Client: My target is the archaeal UPF0235 protein D7H79_02875, or possibly one domain of it: MTSNTMRPREVQMEPEWVRESEGDTFVEVDIQPGSKRSEILGFEPWRKRLKIAVRSPPVDGAANVEVIELMAEEIGIKKADVSIVTGQSRRWKTVKLRGDYVNTIRNFAED

My starting antibody Fv is: VH: QVQLVQSGAEVKKPGASVKVSCKAFGYTFTWYYIHWVRQAPGQGLEWVGMIYRKSGSTNYAQKFQGRVTMTRDTSISTAYMELSRLRSDDTAVYYCARDTFYPNYFVIWGQGTMVTVSS VL: DIQMTQSPSSVSASVGDRVTIACRASESIIEDLNWYQQRPGKAPQLLIYAADILQSGVPSRFSGSGSGTDFTLTINSLQPEDFATYYCQQTLREPATFGGGTKLEIK

This is the structural model for those sequences.
């Protein structure tokens, strides 16, 4: 969840690294670059994000492709149903999944 | 009004313990982490550790491991830091601070608690 | 632990001056760098997070830049209230280490 200081008068919401909104799932992701392969590393409490290893730099479009492909594969959904909605050029990203996969994503934080 | 209010100044002898409180107002206490930072007189800021909002797990800087205990009482929205086996170089102002979810940065700070350790 | 080195340790400047303060990390922290202002006897106050994002309510004369290991804080057209000590902090991983501080004094 991102802080949006330009939206006064909204009811405060509990911040969560994975949430459902309007039938879709939003996941806060932290990129570990320079890895030998793409993989989901689990929830990182310090970063408050699902940590994902990638080969490419996080500012690179190739890193975004790696994230989309990995998430689609691990969840079992189409790549077209996975998108990056914020942080395309940053290490920290918000990933949108078309559909409600909150429980599936929470399982990545467990063994 | 979001704020963190800390307990008052303490004077301790070497070998004693001190417990500093940090009470939160104006937000849901369990939604955010509480960190502790200290500052010796005339010196810079030093991160001591933190307590995780949901599990209550803690993470301490290595130099404080074994001497610091961070706890919380969610029923009264209060975090605590206890430092044992005090020595003179533990003399510092101790701050509690609340982070945010993006990225870890300390947006709300307590007023600080001076802890003086002297013989 | 990631070491944070600030330079200079102090700087003297006049109202209206432009000041630049440097912060260097011992290893890449990507963009996980915050800047704080601390006035004497007060708690630190956040100025900038994520290297270059200005905290709400902070005057636009403050700006941050950098990524990787080298970061700067710039204050354009200094005001009397800007004379304080400034700290950088990395938050890539614990412990969240701070730089040694830069004291900005009136000339």
């Amino acid at each position: 969840m991102t802080s949006n200081t330009m939206r006064p008068r909204e009811v405060q919401m509990e911040p969560e690294w994975v949430r459902e909104s309007e039938g879709d799932t939003f996941v806060e992701v932290d990129i570990q670059p320079g890895s030998k392969r793409s993989e989901i590393l689990g929830f990182e409490p310090w970063r408050k994000r699902l940590k994902i290893a990638v080969r490419s730099p996080p500012v690179d479009g190739a890193a975004n492709v790696e994230v989309i492909e990995l998430m689609a594969e691990e969840i079992g959904i189409k790549k077209a149903d996975v998108s990056i909605v914020t942080g395309q050029s940053r290490r920290w990203k918000t990933v949108k999944l078309r559909g409600d996969y909150v429980n599936t994503i929470r399982n990545f934080a467990e063994d | 009004q979001v704020q963190l209010v800390q307990s008052g100044a303490e004077v301790k002898k070497p070998g004693a313990s001190v417990k500093v409180s940090c009470k939160a107002f104006g937000y849901t206490f369990t939604w955010y982490y509480i960190h502790w930072v200290r500052q010796a007189p005339g010196q810079g800021l030093e991160w001591v550790g933190m307590i995780y909002r949901k599990s209550g797990s803690t993470n301490y800087a290595q130099k404080f491991q074994g001497r610091v205990t961070m706890t919380r009482d969610t029923s009264i929205s209060t975090a605590y830091m206890e430092l044992s086996r005090l020595r003179s170089d533990d003399t510092a102002v101790y701050y509690c601070a609340r982070d945010t979810f993006y990225p870890n940065y300390f947006v709300i700070w307590g007023q600080g608690t001076m802890v003086t350790v002297s013989s | 632990d990631i070491q944070m080195t600030q330079s200079p340790s102090s700087v003297s400047a006049s109202v209206g001056d432009r000041v630049t303060i440097a912060c260097r990390a011992s290893e890449s922290i990507i963009e996980d760098l915050n800047w704080y202002q601390q006035r004497p006897g007060k708690a630190p106050q956040l100025l900038i997070y994520a290297a270059d994002i200005l905290q709400s309510g902070v005057p636009s004369r403050f700006s941050g830049s950098g990524s990787g290991t080298d970061f700067t804080l710039t204050i354009n057209s200094l005001q009397p209230e800007d004379f304080a000590t400034y700290y950088c902090q990395q938050t890539l991983r614990e412990p969240a280490t701070f730089g040694g501080g830069t004291k900005l004094e009136i000339k």

Where does it sit?

Consultant: Mainly on target loops: Q12 to E16, the P45 to R49 stretch running into a strand, and R90 and R91 beside W92. Every structure and outcome here is predicted from modeled complexes, not measured. Numbering is sequential along each chain, and binder residues carry VH or VL.

Client: Suppose VH W31N, VH Y102V and VL E31D are introduced. What happens to binding?

Consultant: Probably little, so the start remains our template, the best design so far. VH N31 keeps only E14 of the tryptophan's Q12 to P15 patch, VH V102 just grazes R49 and W92, and VH Y33 leaves P45. The VL 31 salt bridge moves from R90 to R91. New packing of VH P103 against W92 and VL I53 against R90 may compensate.

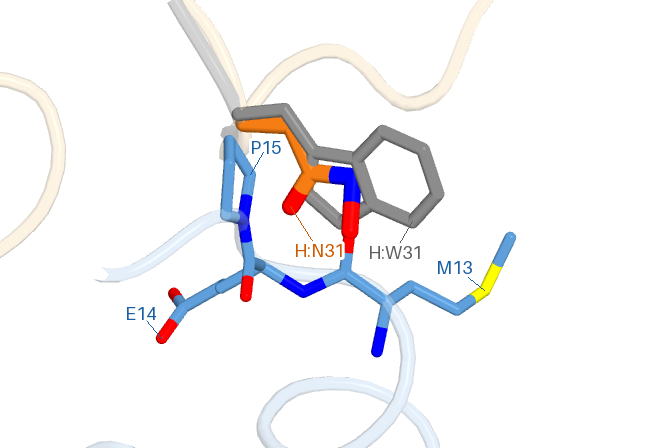
VH W31N beside target M13, E14 and P15, with the old binder overlaid on the new pose, the old side chain gray, the new orange and target residues blue. Dashes in these pictures mark polar contacts in a single prediction; only those that persist from model to model count as bonds in the text.

Client: Is binding worse or better with VH R53K, VH N104G and VL E31R?

Consultant: Predicted to be worse. In the template, VH R53 pairs with E14, VH N104 hydrogen-bonds to K48 and the W46 backbone, and VL E31 pairs with R90. This design has no reliable pose, so lost hydrogen bonds and repulsion from R90 are only possibilities.

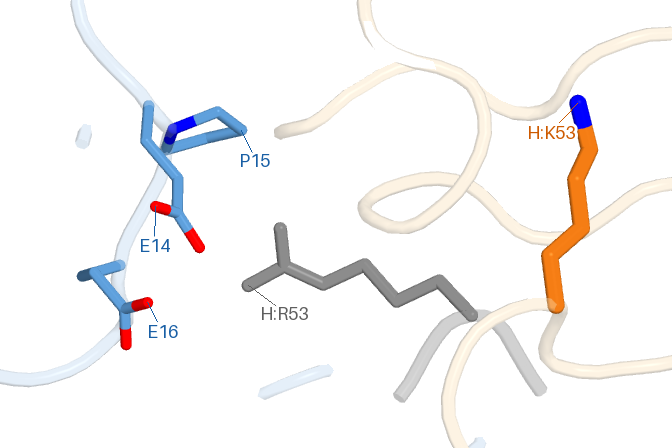
VH R53K overlaid on the template's pose, near target E14, P15 and E16.

Client: Explain briefly how VH Y33R changes binding.

Consultant: It erodes predicted binding. The tyrosine lies against P45 and K48 and hydrogen-bonds to the P45 backbone. The arginine design cannot be placed confidently, but a positive charge beside K48 is plausibly unwelcome.

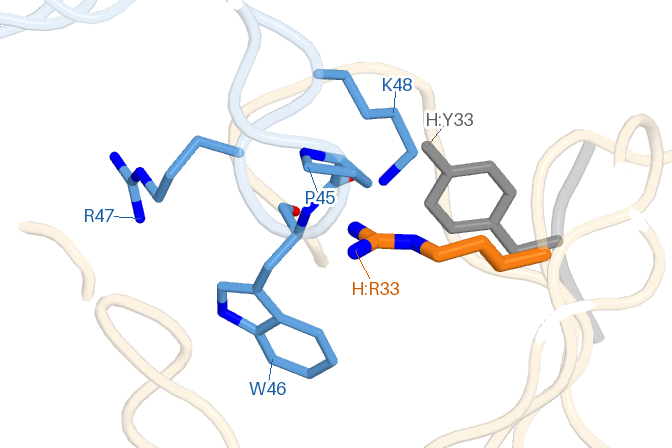
VH Y33R overlaid on the template's pose, near target P45 to K48.

Client: True or false: VH Y52M with VL E94P favors binding over the template.

Consultant: True, as modeled, and this becomes the template. VH 52 still rests against P45, and VL 94 against W46, so the contacts don't explain the gain. An uncharged proline may suit the indole of W46 better than glutamate, but neither substitution is isolated.

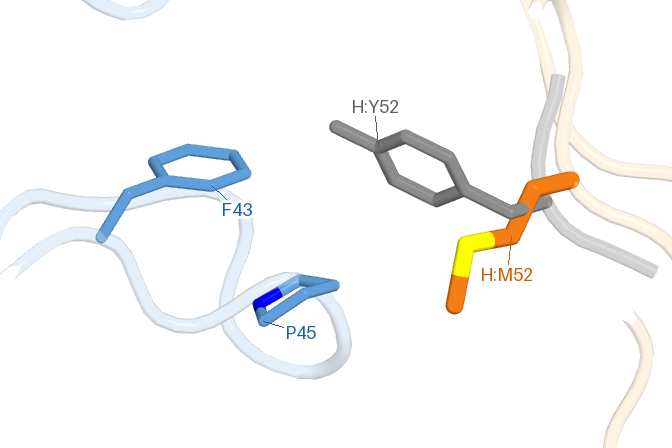
VH Y52M with target F43 and P45.

Client: My budget covers only designs that improve binding. Does VH T100I with VH F101L and VL T91V qualify?

Consultant: It doesn't; predicted binding goes down. VH F101 spans P15, E16, W17 and K48, whereas leucine reaches only P15. VH 100 loses its backbone hydrogen bond to K48, while VL 91 keeps its own to W46 and R47. The looser grip of VH CDR3 is the likelier cause.

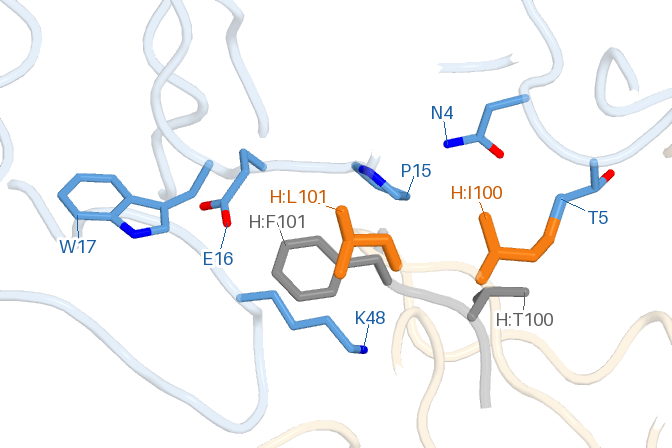
VH F101L and VH T100I with target N4, P15, E16, W17 and K48.

Client: Can I order VL I30Y without worrying about losing binding?

Consultant: Yes, binding is expected to improve, and it joins the template. Isoleucine touches only R91. Tyrosine keeps that contact and reaches P33 and P58, and proline rings are good partners for an aromatic face, which probably explains the gain.

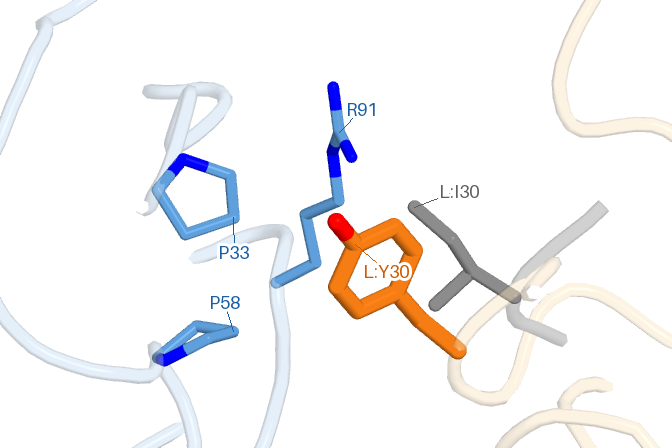
VL I30Y with target P33, P58 and R91.

Client: Suppose VL P94A goes in. What happens?

Consultant: Predicted binding hardly changes, and the template keeps proline. Both side chains sit against W46, suggesting that a compact nonpolar group suffices and the proline ring is dispensable.

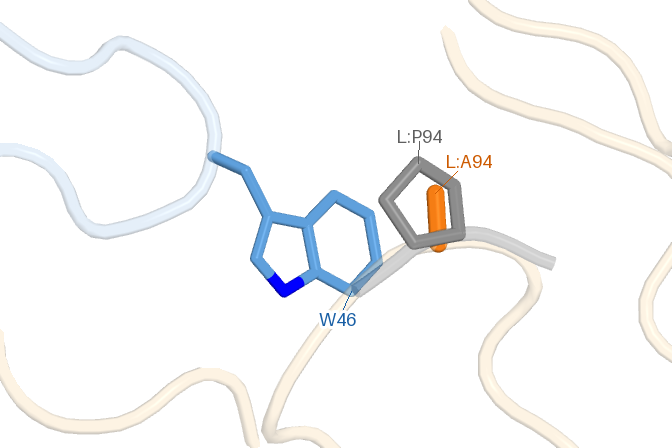
VL P94A with target W46.

Client: Is binding worse or better with VL A96I?

Consultant: Far worse, by prediction. The alanine's methyl group lies against W46, and with isoleucine no dependable pose emerges. A larger, branched side chain probably crowds the space that W46 occupies between VH and VL.

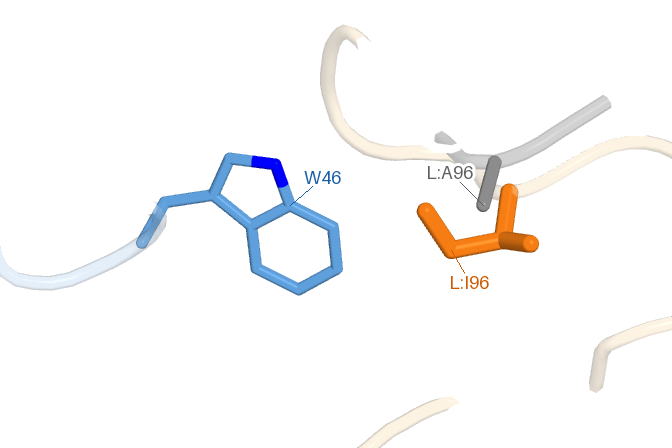
VL A96I with target W46.

Client: How do VH W31H, VH H35F and VL I53E change binding?

Consultant: They sharply erode predicted binding. In the template, VH W31 covers Q12 to P15, VH H35 touches W46, and VL I53 meets R90. Lost coverage or crowding of W46 could matter, but without a trustworthy pose I can't apportion blame.

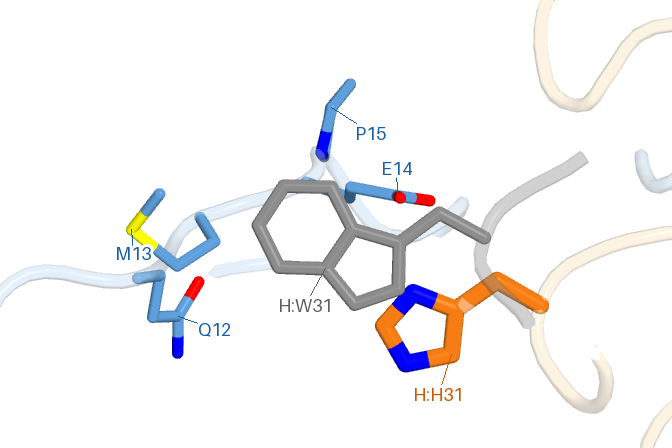
VH W31H with target Q12 to P15.

Client: True or false: VH Y33D favors binding over the template.

Consultant: True in the prediction, so it is carried forward. Tyrosine's packing against K48 and hydrogen bond to the P45 backbone give way to a salt bridge with K48. Since arginine here fares worse, charge complementarity is the likely explanation.

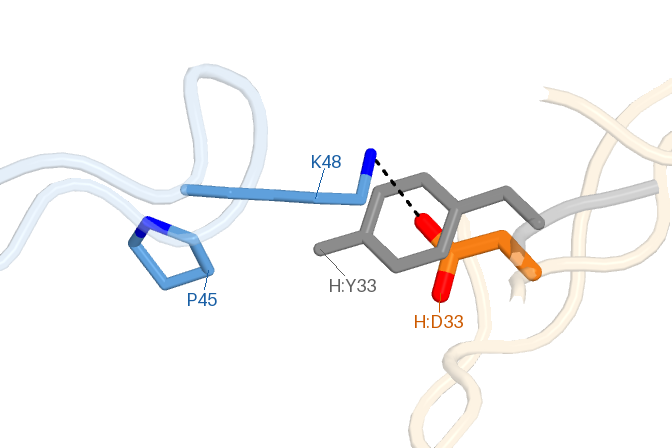
VH Y33D with target P45 and K48.

Client: Does VH W31N with VL D52W and VL P94W qualify for my budget?

Consultant: It doesn't; computed binding falls steeply, and the pose is uncertain. The design removes the ring covering Q12 to P15 and the VL D52 charge that pairs with R90, while adding bulk beside W46. Any of these could contribute.

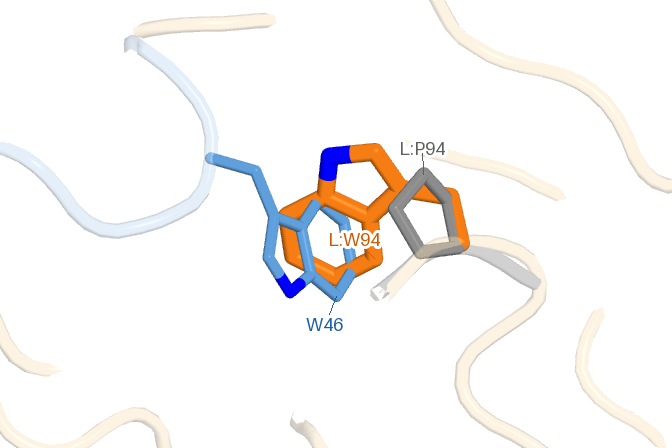
VL P94W overlaid on the template's pose, near target W46.

Client: Can I order VL Y30F, VL R93I and VL P94Y together without losing binding?

Consultant: No, binding is predicted to drop a long way. VL F30 lies against P33, P58 and R91 but lacks the tyrosine's hydrogen bond to R91, and VH N104 loses its bond to K48. VL 93 still only brushes W46, and VL 94 still packs against it. Bulk at VL 94 is a suspect, as both designs with an aromatic there fare badly, though neither isolates it.

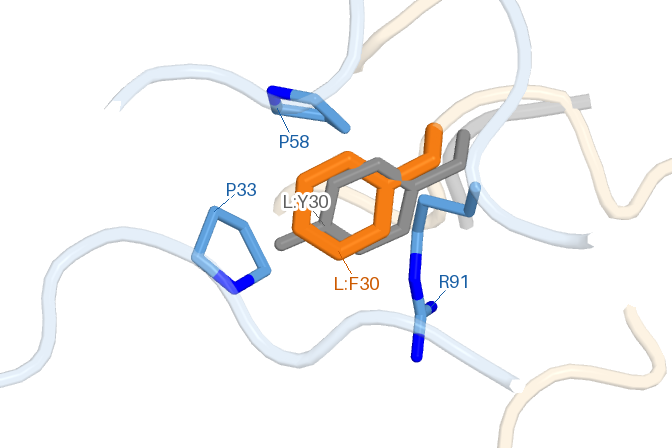
VL Y30F with target P33, P58 and R91.

Client: Suppose VH W31R is introduced. What happens to binding?

Consultant: It is expected to weaken. Arginine gains a salt bridge with E16 but gives up the packing across Q12 to P15. VH Y32 also leaves P15, and VH R53 loses its salt bridge with E14. The new charge pair apparently cannot replace a broad, flat ring.

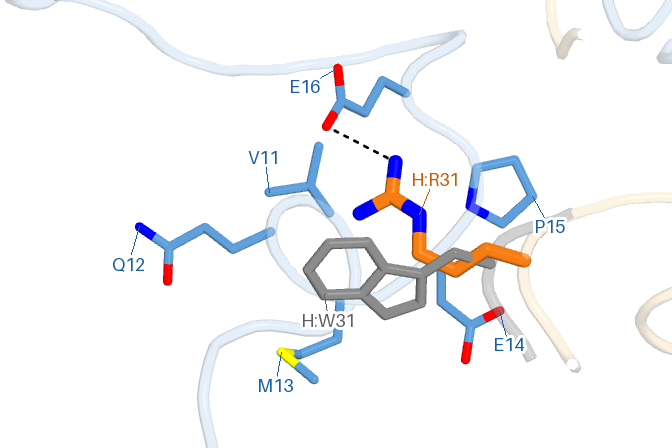
VH W31R with target V11 to E16.

Client: Is binding worse or better with VH W31H, VH F101I and VL L92Y?

Consultant: Much worse, as modeled. VH H31 hydrogen-bonds to the M13 backbone but loses Q12, VH I101 loses E16 and W17, and VH R53 lets go of E14 and P15. VL 92 shifts from W46 and R91 to R47. Thinner coverage of Q12 to W17 may outweigh gains such as a salt bridge between VL D32 and R91.

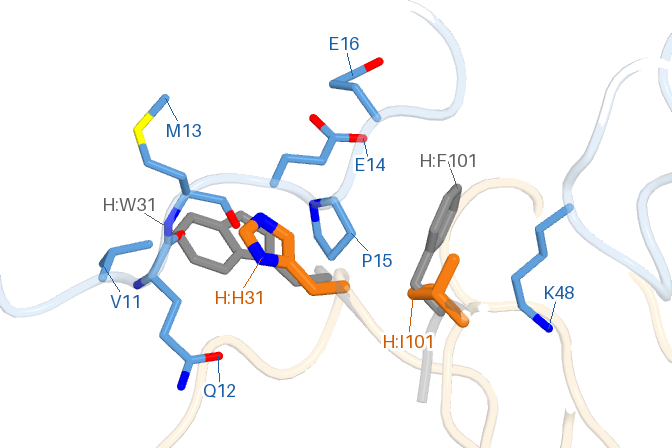
VH W31H and VH F101I with target V11 to E16 and K48.

Client: Explain briefly how VH F101M changes binding.

Consultant: It leaves predicted binding about as is, so phenylalanine stays. Methionine holds P15, E16 and K48 but misses W17, and VH R53 loses its hydrogen bond to the P15 backbone. A long, flexible nonpolar chain seems able to stand in for the ring.

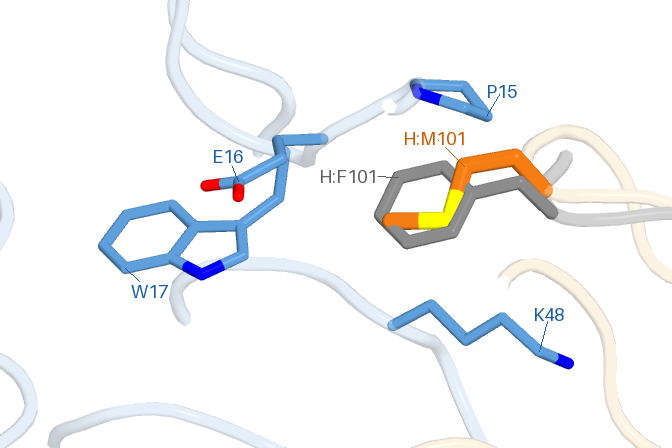
VH F101M with target P15, E16, W17 and K48.

Client: True or false: VH M52Y, VH R53T and VL R93P together favor binding over the template.

Consultant: True, by prediction, making this the template. The restored VH Y52 keeps P45 and adds packing and a backbone hydrogen bond at W46. That may outweigh the losses: VH T53 gives up E14 and P15, VH N104 its bond to K48, and VL D32 its bond to W92. VL 93 stays marginal to W46. No substitution can take the credit alone.

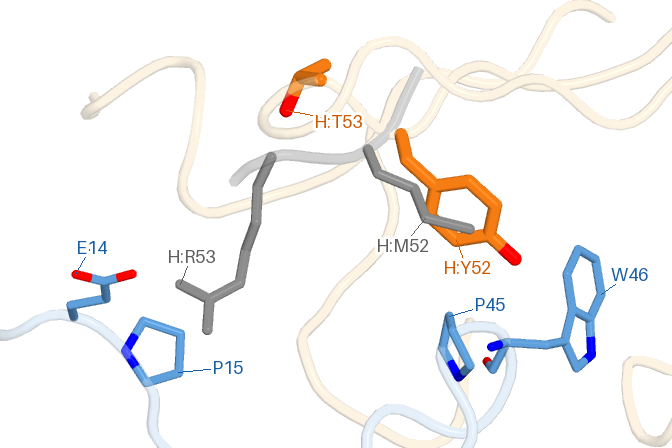
VH M52Y and VH R53T with target E14, P15, P45 and W46.

Client: Which design is best overall?

Consultant: That one, predicted to be far better than the start, with a confidently modeled interface. It carries VH Y33D and R53T, and VL I30Y, R93P and E94P: VH: QVQLVQSGAEVKKPGASVKVSCKAFGYTFTWYDIHWVRQAPGQGLEWVGMIYTKSGSTNYAQKFQGRVTMTRDTSISTAYMELSRLRSDDTAVYYCARDTFYPNYFVIWGQGTMVTVSS VL: DIQMTQSPSSVSASVGDRVTIACRASESIYEDLNWYQQRPGKAPQLLIYAADILQSGVPSRFSGSGSGTDFTLTINSLQPEDFATYYCQQTLPPPATFGGGTKLEIK

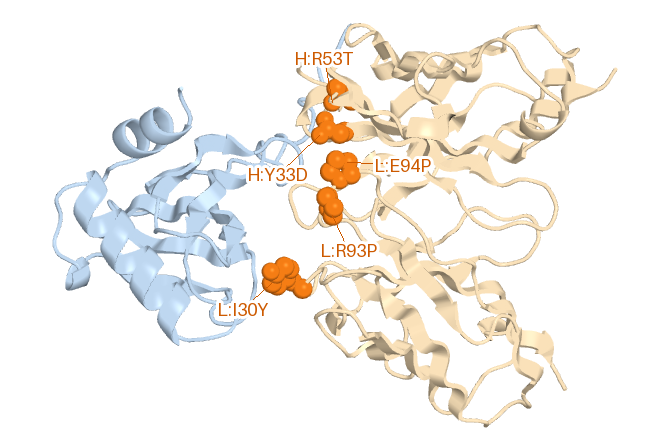
The final complex, with the target pale blue, the binder pale orange and side chains that differ from the start as orange spheres.

Client: So what does this target want from a binder?

Consultant: The predictions favor a snug pocket for W46, lined by VH H35, W47 and Y52, with alanine at VL 96 and proline or alanine at VL 94. Hydrogen bonds from VH N104 and the backbone of VL T91 and L92 hold the same target loop.

They also favor acids facing the target's basic residues: VH D33 and D99 at K48, VL D32 at R47, and VL D52 at R90, though only VH D33 is tested alone. Broad side chains cover the flanks, with tryptophan at VH 31 over Q12 to P15, phenylalanine or methionine at VH 101 between P15 and K48, and tyrosine at VL 30 against P33, P58 and R91.

They argue against arginine at VH 31 or VH 33, and against isoleucine at VL 96. Aromatics at VL 94 and branched aliphatics at VH 101 also look risky, but that evidence comes only from combined substitutions.